Interviewer: The target is protein-L-isoaspartate O-methyltransferase, with this sequence: MTIDYSHAREMMVEQQVRPWDVLDLRVLDVLARLPREAFVAESHKALAYADIELPLGHGQKMMKPVVEGRMLQALDLQPGDEVLEIGTGSGFISACLGELAREVLSLEIQPELAERARANLDAAKLGSNVRIEVADALQWQTQRHFDAICITGAVDTVPAHILKWLRPGGRLFVIQGRSPVMEAALIKADGSVQSLFETDIDYLLGAAPAPQFQL

The starting minibinder is: DRRIEETMQQMVDLGDDAEKAGLDDLAEEVIDVAEKVLEKLPNSGNLSDAEKAQLLSELKKSLREIREKFRAQ

A model of the two together, with the target as the first chain:
């Protein structure tokens, strides 16, 4: 069977993403245009537009398209925004961020994933404004500040040093807490937290909660 | 349907495990099953509850059979 990726992409947007309260037309346009299958391993391309988490290797997965759509909408990116992505993964979200913002810095702890993401972006002719850096975001330090930060793996709680990287008026998307019911939240530079939805995804490497003591 | 989605996720995870183990035929079998389900998903709104339940039942059967084959390795 030959896969019609254009049709599958249209169906993903109309039947999965839009019905799950993704209403921002710029986000829907990006998801309808960008070739998600170009960021998926050959063996999984048939599944590129299903609402499932696809494996990337190294214990990492692509987020579901619905979660990606909700995250992109919550960030409310402006064309002048500078964005930090934590957890490059396949590079698909990096590409989406690049379409919506002025520039993207994307951190990936696994060198092989970072190399593959750059290759995926280049082959798709996307992400000219995306820079990928191999780094552990939990240890990484910068003097830069960003208009938006997204963390594409779960954390127990957001590390305080990451929040300090927000500019005034900036916002951070995170999925936080404990499996199986985590909180997707938008944290603003002024400290306010907006709860968005509940989900369950894999933790960013090193960000899982410590084992709980039995009481 | 959330249950179909959850079962598809387990299939994908199993296919990844099979590929890592060098079991290429089994990994391809997972992909073949997933493709058959994906052929029906764009039209899932047109499926009756009974048709959705049948699809879920068939997918769960395939998952169990492939798991048994993987464990036999």
């Amino acid at each position: 069977m030959t896969i019609d990726y254009s049709h599958a992409r249209e169906m993903m947007v109309e039947q999965q993403v839009r019905p799950w309260d993704v209403l921002d037309l710029r986000v829907l346009d990006v998801l309808a245009r960008l070739p998600r299958e170009a960021f998926v391993a050959e063996s999984h391309k048939a599944l590129a537009y299903a609402d499932i988490e696809l494996p990337l290797g190294h214990g990492q997965k692509m987020m579901k398209p619905v979660v990606e759509g909700r995250m992109l909408q919550a960030l409310d990116l402006q064309p002048g925004d500078e964005v930090l992505e934590i957890g490059t993964g396949s590079g698909f979200i990096s590409a989406c961020l690049g379409e919506l913002a002025r520039e993207v810095l994307s951190l990936e702890i696994q060198p092989e994933l970072a190399e593959r993401a750059r290759a995926n972006l280049d082959a798709a002719k996307l992400g000219s404004n995306v820079r990928i850096e191999v780094a552990d975001a939990l240890q990484w330090q910068t003097q830069r500040h960003f208009d938006a930060i997204c963390i594409t793996g779960a954390v127990d709680t957001v590390p305080a040093h990451i929040l300090k990287w927000l500019r005034p008026g900036g916002r951070l998307f995170v999925i936080q807490g404990r499996s199986p019911v985590m909180e997707a939240a938008l944290i603003k530079a002024d400290g306010s937290v907006q709860s968005l939805f509940e989900t369950d995804i894999d933790y960013l490497l090193g960000a899982a909660p410590a084992p709980q003591f039995q009481l | 349907d959330r249950r179909i989605e959850e079962t598809m996720q387990q299939m994908v995870d199993l296919g990844d495990d099979a590929e890592k183990a060098g079991l290429d035929d089994l990994a391809e079998e997972v992909i073949d099953v997933a493709e058959k389900v994906l052929e029906k998903l764009p039209n899932s709104g047109n499926l009756s509850d009974a048709e959705k339940a049948q699809l879920l039942s068939e997918l769960k059967k395939s998952l169990r059979e492939i798991r048994e084959k993987f464990r036999a390795q």

Designer: Every structure and binding outcome here is a computed prediction, not a measurement.

Interviewer: Is the binder improved by asparagine in place of its Gln9?

Designer: It appears not; predicted binding worsens. Gln9, in helix 1, lies against the target's Glu53 and hydrogen-bonds to its backbone. Asparagine has the same amide on a shorter side chain, so it may not reach, though the mutant cannot be placed reliably enough to tell. The starting design remains the template, meaning the best design so far, on which each mutant is built and against which it is judged.

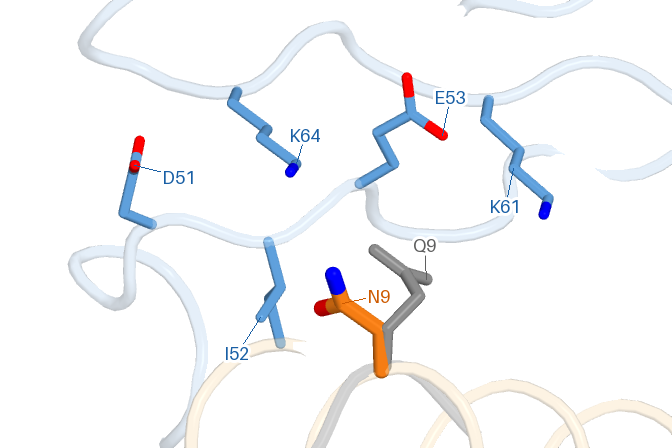
Asparagine in place of Gln9, overlaid on the earlier design's pose near target Ile52 and Glu53, with the old side chain gray, the new one orange and target residues blue. The close-ups each come from a single predicted structure, whose polar contacts are dashed; only those that persist from model to model count as bonds in the text.

Interviewer: Can you tell me whether valine in place of Pro42 damages the interface?

Designer: No, it likely benefits binding greatly. The proline, in helix 2, only grazes the target's Met11 and Gln15. Valine settles against target His7 and Ala8, and its backbone hydrogen-bonds to His7. The binder's Leu38 and Glu39 also pick up target Ile3. Proline lacks a backbone NH and distorts helices, so replacing it plausibly lets this whole stretch fit better. Val42 joins the template.

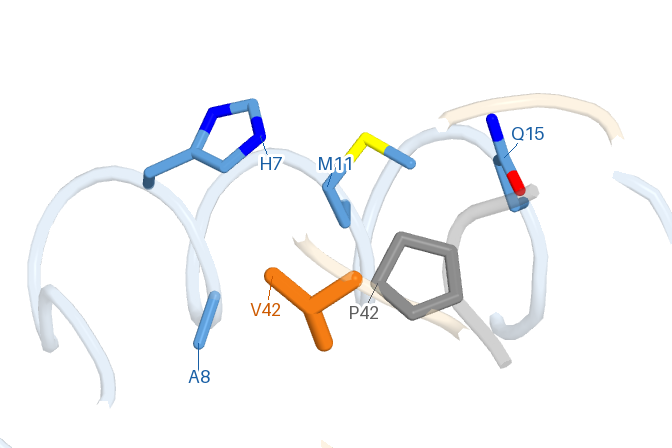
Valine in place of Pro42, with target His7, Ala8, Met11 and Gln15.

Interviewer: Does phenylalanine in place of Glu5 do anything to binding?

Designer: Yes, it is predicted to strengthen it. The glutamate, in helix 1, hardly reaches the target's Asp51 and Ile52, whereas the ring rests on target Gln16, Ala50 and Asp51. The binder's Ile31 also gains contact with target His44. A broad, flat side chain probably covers surface that glutamate leaves open. Phe5 is carried forward.

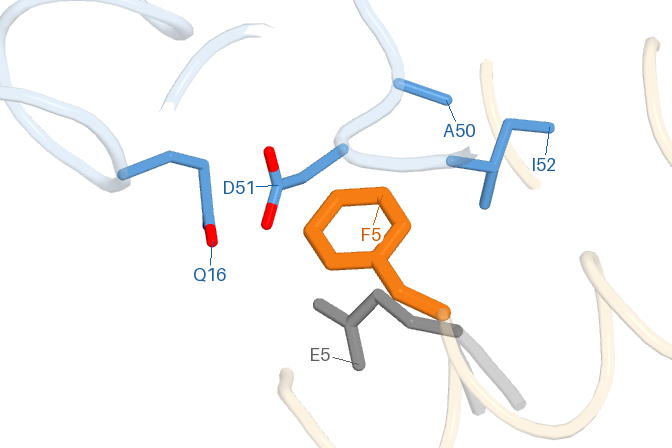
Phenylalanine in place of Glu5, with target Gln16, Ala50, Asp51 and Ile52.

Interviewer: Take asparagine in place of Phe5 together with histidine in place of Gln9. Does that mutant bind more poorly, as a colleague thinks, or not?

Designer: The prediction agrees with your colleague, by a wide margin. In the template, Phe5 covers the target's Gln16, Ala50 and Asp51, while Gln9 meets target Ile52 and bonds to the backbone of Glu53. The mutant has no dependable modelled placement, so its contacts are unknown. Both footholds may be disturbed, but I cannot divide the blame. Neither replacement is kept.

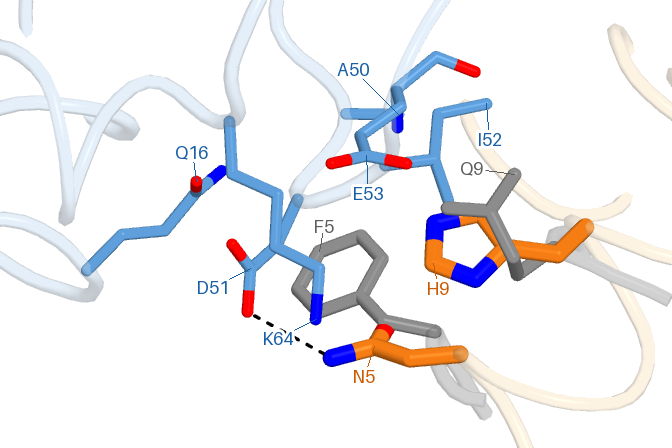
Asparagine in place of Phe5 and histidine in place of Gln9, with target Gln16, Asp51, Ile52 and Glu53.

Interviewer: Describe the change in predicted affinity with arginine in place of Phe5.

Designer: Predicted affinity falls sharply. The ring's packing gives way to glancing contact with the target's Asp51 and Ile52, and the binder's Glu35 loses target Leu47. Arginine could in principle pair with Asp51, but no salt bridge appears. Since glutamate also fares worse than phenylalanine, I infer that this site rewards ring packing over either charge. Phe5 stays.

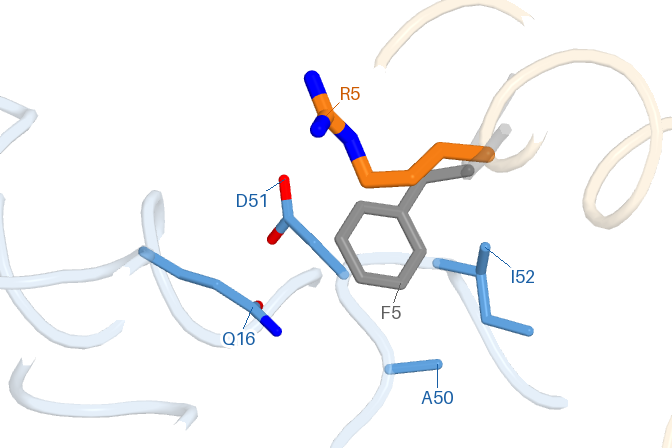
Arginine in place of Phe5, with target Gln16, Ala50, Asp51 and Ile52.

Interviewer: Is the binder improved by valine in place of Met8?

Designer: It appears not; modelled binding worsens. Met8, in helix 1, only brushes the target's Ala50 and Ile52, and valine actually sits more firmly on Ile52. But across helix 2, the binder's Ala34, Leu38 and Val42 lose target Leu47, Ile3 and His7, respectively. The short, branched side chain may change how the helices sit on the target. The template keeps Met8.

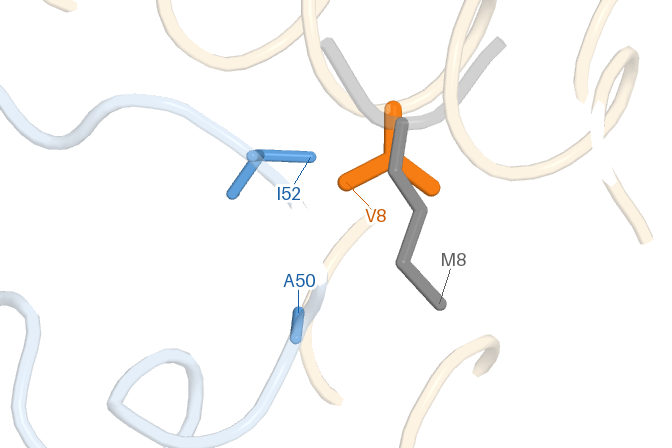
Valine in place of Met8, with target Ala50 and Ile52.

Interviewer: Would tyrosine in place of Phe5 damage the interface?

Designer: No, binding likely holds. Tyrosine keeps the contacts with target Gln16, Ala50 and Asp51 and adds Ile52. The shared aromatic ring seems to be what matters, with no evident gain from the hydroxyl. The template is unchanged.

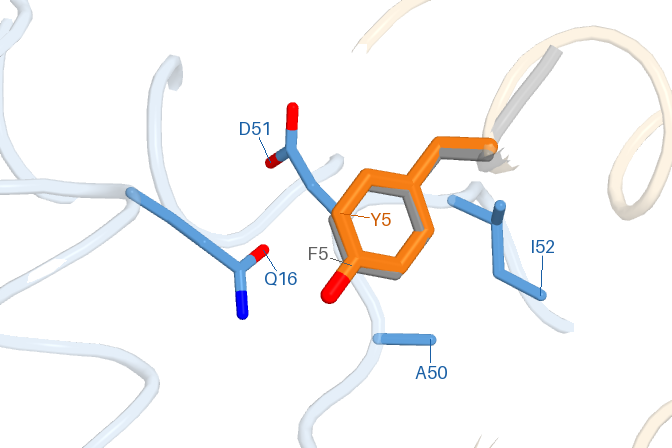
Tyrosine in place of Phe5, with target Gln16, Ala50, Asp51 and Ile52.

Interviewer: Do proline in place of Asp1 and aspartate in place of Glu35 together do anything to binding?

Designer: Not really; the pair is predicted to be neutral. In the binder's opening loop, proline gives up Asp1's hydrogen bond to target Gln16. In helix 2, the shorter aspartate keeps target Ala46 but loses Leu47. Those lost contacts seem dispensable, but neither replacement is adopted.

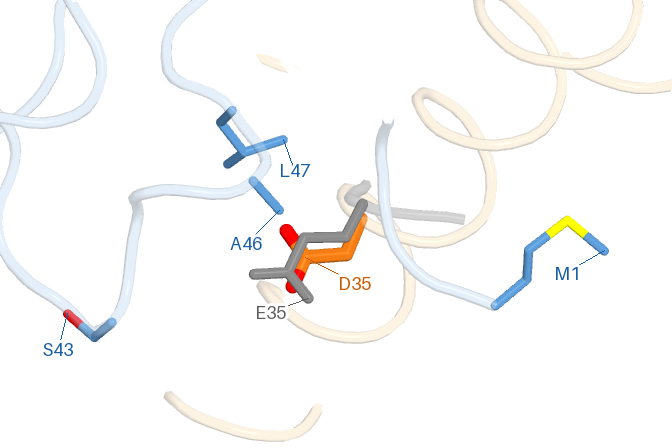
Aspartate in place of Glu35, with target Ser43, Ala46 and Leu47.

Interviewer: Take histidine in place of Arg2 together with tyrosine in place of Phe5. Is it true, as my colleague thinks, that this binds more poorly than the template?

Designer: No, predicted binding is comparable. Arg2, early in helix 1, leans on the target's Trp20, while histidine makes no lasting contact. Tyrosine again adds target Ile52, and the binder's Asp16 gains target Pro55. Since tyrosine alone is neutral, the Trp20 contact probably contributes little. The template stands.

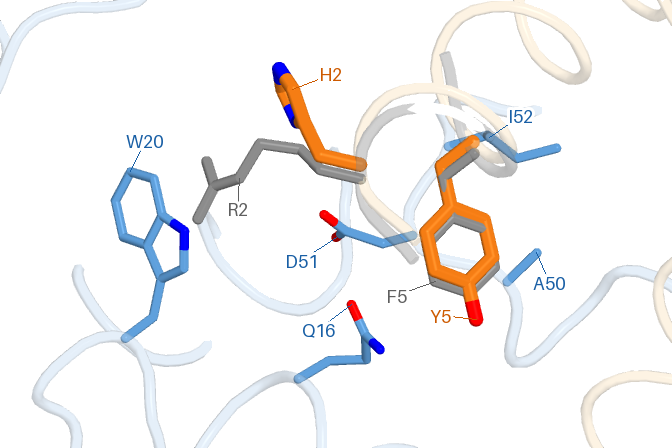
Histidine in place of Arg2 and tyrosine in place of Phe5, with target Gln16, Trp20, Ala50 and Asp51.

Interviewer: How does predicted affinity respond to lysine in place of Arg2 plus glutamine in place of Ala34?

Designer: Predicted affinity falls. Lysine lets go of target Trp20. Glutamine, in helix 2, touches target Leu47 as alanine does, but its neighbours shift: binder Ile31 loses target His44, binder Glu35 loses Leu47, and binder Leu38 trades target Ile3 for Ala46. Losing Trp20 is tolerated in the previous mutant, so I suspect crowding at position 34, though that replacement is not isolated. Both are dropped.

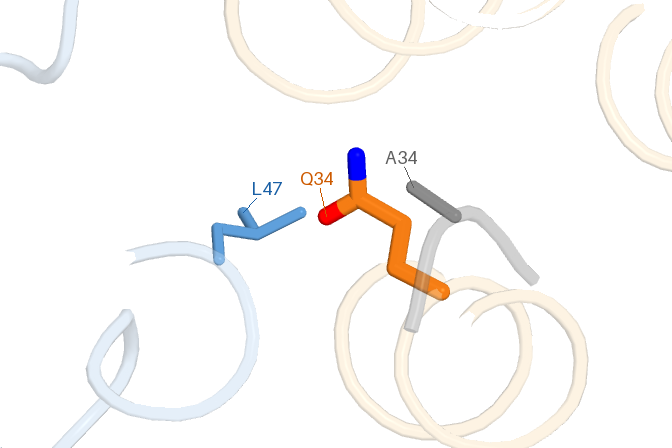
Glutamine in place of Ala34, with target Leu47.

Interviewer: Is the binder improved by methionine in place of Leu38?

Designer: It appears so; predicted binding is stronger. Leucine, in helix 2, lies against the target's Ile3, Leu47 and Ala50. Methionine keeps these and reaches Tyr49 too, although binder Ile31 loses target His44. A longer, more flexible nonpolar chain probably suits this hydrophobic patch better. Met38 enters the template.

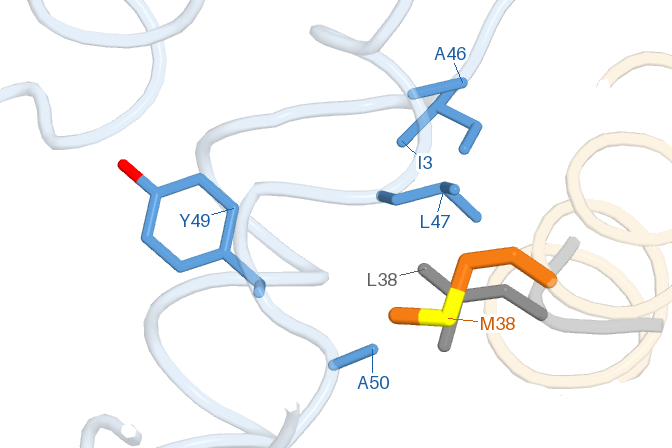
Methionine in place of Leu38, with target Ile3, Leu47, Tyr49 and Ala50.

Interviewer: Can you tell me whether tryptophan in place of Glu39 harms the interface?

Designer: No, binding is expected to hold. The glutamate, in helix 2, touches the target's Met1 and Ile3. Tryptophan also meets Thr2 and hydrogen-bonds to its backbone. Binder Ile31 and Lys36 gain target His44 and Met1, respectively, while binder Glu35 and Asn43 lose target Leu47 and Met1. The changes may cancel, or contacts with the tip of the target's chain may be worth little. Glu39 stays.

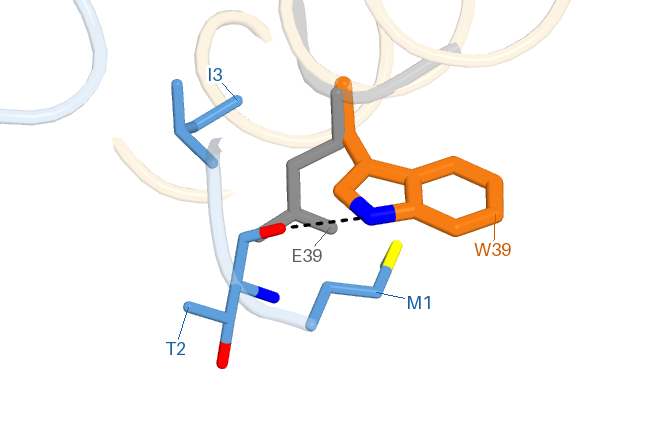
Tryptophan in place of Glu39, with target Met1, Thr2 and Ile3.

Interviewer: Does alanine in place of Val30, combined with serine in place of Glu35, affect binding at all?

Designer: Yes, it strengthens predicted binding. Both sit in helix 2. Position 30 has no consistent target contact before or after, and serine only skims target Ser43, Ala46 and Leu47, where glutamate rests on Ala46 and Leu47. The gains lie elsewhere: binder Met8, Asp16 and Ile31 now meet target Leu47, Pro55 and His44, respectively. Smaller side chains may let the binder settle closer, but neither replacement can take the credit alone. Both join the template.

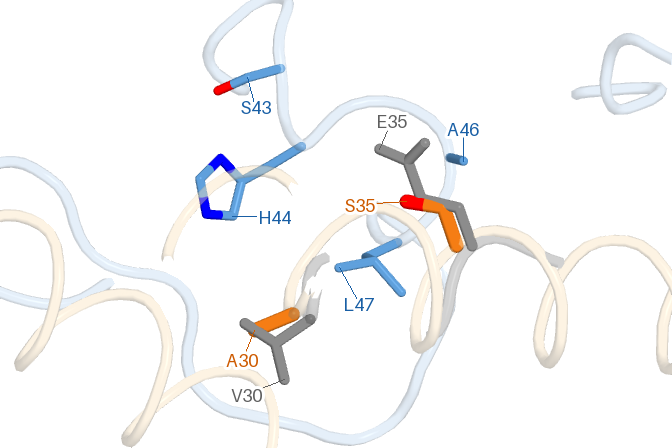
Alanine in place of Val30 and serine in place of Glu35, with target Ser43, His44, Ala46 and Leu47.

Interviewer: Take arginine in place of Ile31 together with glutamate in place of Ala34. Does that bind more poorly, as my colleague thinks, or not?

Designer: Yes, it is predicted to bind more poorly. These helix 2 positions still touch target His44 and Leu47, respectively, but binder Met8 loses target Ile52 and binder Met38 loses target Tyr49. A long, charged side chain may fit badly beside nonpolar Leu47, though the arginine could also be responsible. Neither is kept.

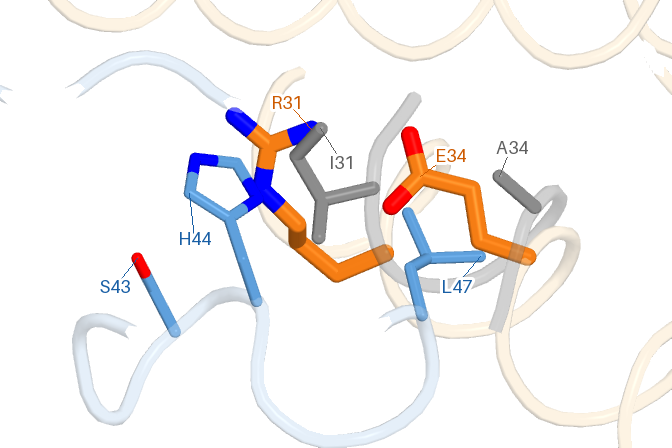
Arginine in place of Ile31 and glutamate in place of Ala34, with target Ser43, His44 and Leu47.

Interviewer: Describe the change in predicted affinity with threonine in place of Ala34.

Designer: Predicted affinity holds steady. Threonine keeps alanine's contact with target Leu47, and binder Met8 slips off target Leu47 and Ile52 at no clear cost. Threonine may be compact enough for a space that seems less suited to glutamine or glutamate. Ala34 remains.

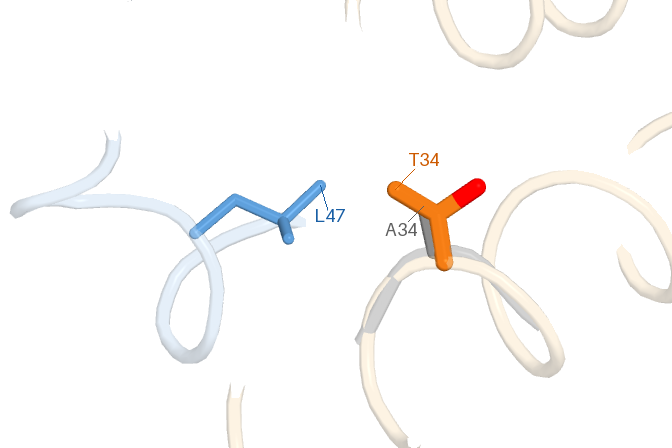
Threonine in place of Ala34, with target Leu47.

Interviewer: Is the present template improved by tyrosine in place of Phe5?

Designer: It appears not; predicted binding is about the same. Either ring lies on the target's Gln16, Ala50 and Asp51, so they still look interchangeable after the changes to helix 2. Phe5 stays.

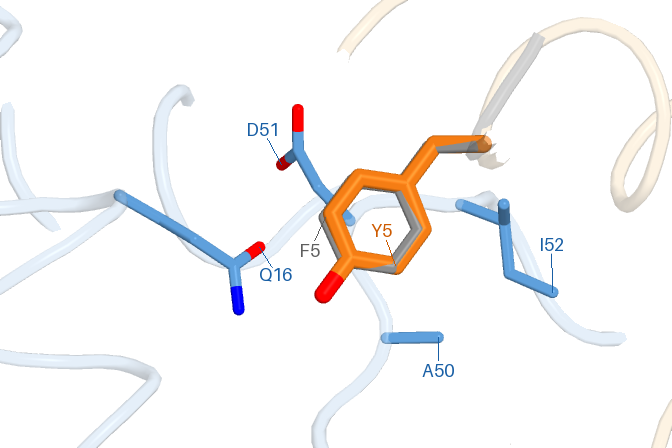
Tyrosine in place of Phe5, with target Gln16, Ala50, Asp51 and Ile52.

Interviewer: Which design ranks best overall?

Designer: The one carrying Phe5, Ala30, Ser35, Met38 and Val42. It is predicted to bind far better than the start, and its interface is modelled with confidence. Its sequence is: DRRIFETMQQMVDLGDDAEKAGLDDLAEEAIDVASKVMEKLVNSGNLSDAEKAQLLSELKKSLREIREKFRAQ

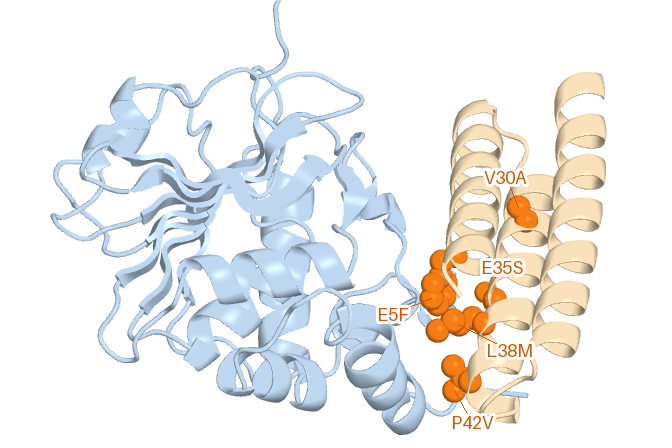
The whole final complex, with the target pale blue, the binder pale orange and the side chains that differ from the start as orange spheres.

Interviewer: What does this target want from a binder?

Designer: On helix 1, the predictions favor phenylalanine or tyrosine at position 5, against target Gln16, Ala50 and Asp51. They favor methionine at 8, by target Leu47 and Ile52, and glutamine at 9, reaching the backbone of target Glu53. Binder Val12 and Asp16 rest on target Pro55, and binder Asp13 forms a salt bridge with target Lys61, though no mutant tests them.

On helix 2, they favor methionine at 38 for the target's Leu47, Tyr49 and Ala50, and valine at 42 for its Ile3, His7, Ala8 and Met11. Next to that, binder Asn43 bonds to the backbone of target Thr2. They also support isoleucine at 31 by target His44, a small residue at 34 by target Leu47, and alanine at 30 paired with serine at 35.

They disfavor proline at 42, glutamate or arginine at 5, valine at 8, a shorter amide at 9 and, less certainly, long polar side chains at 34. An added local contact does not ensure better predicted binding, so judge each replacement by how both helices sit afterwards.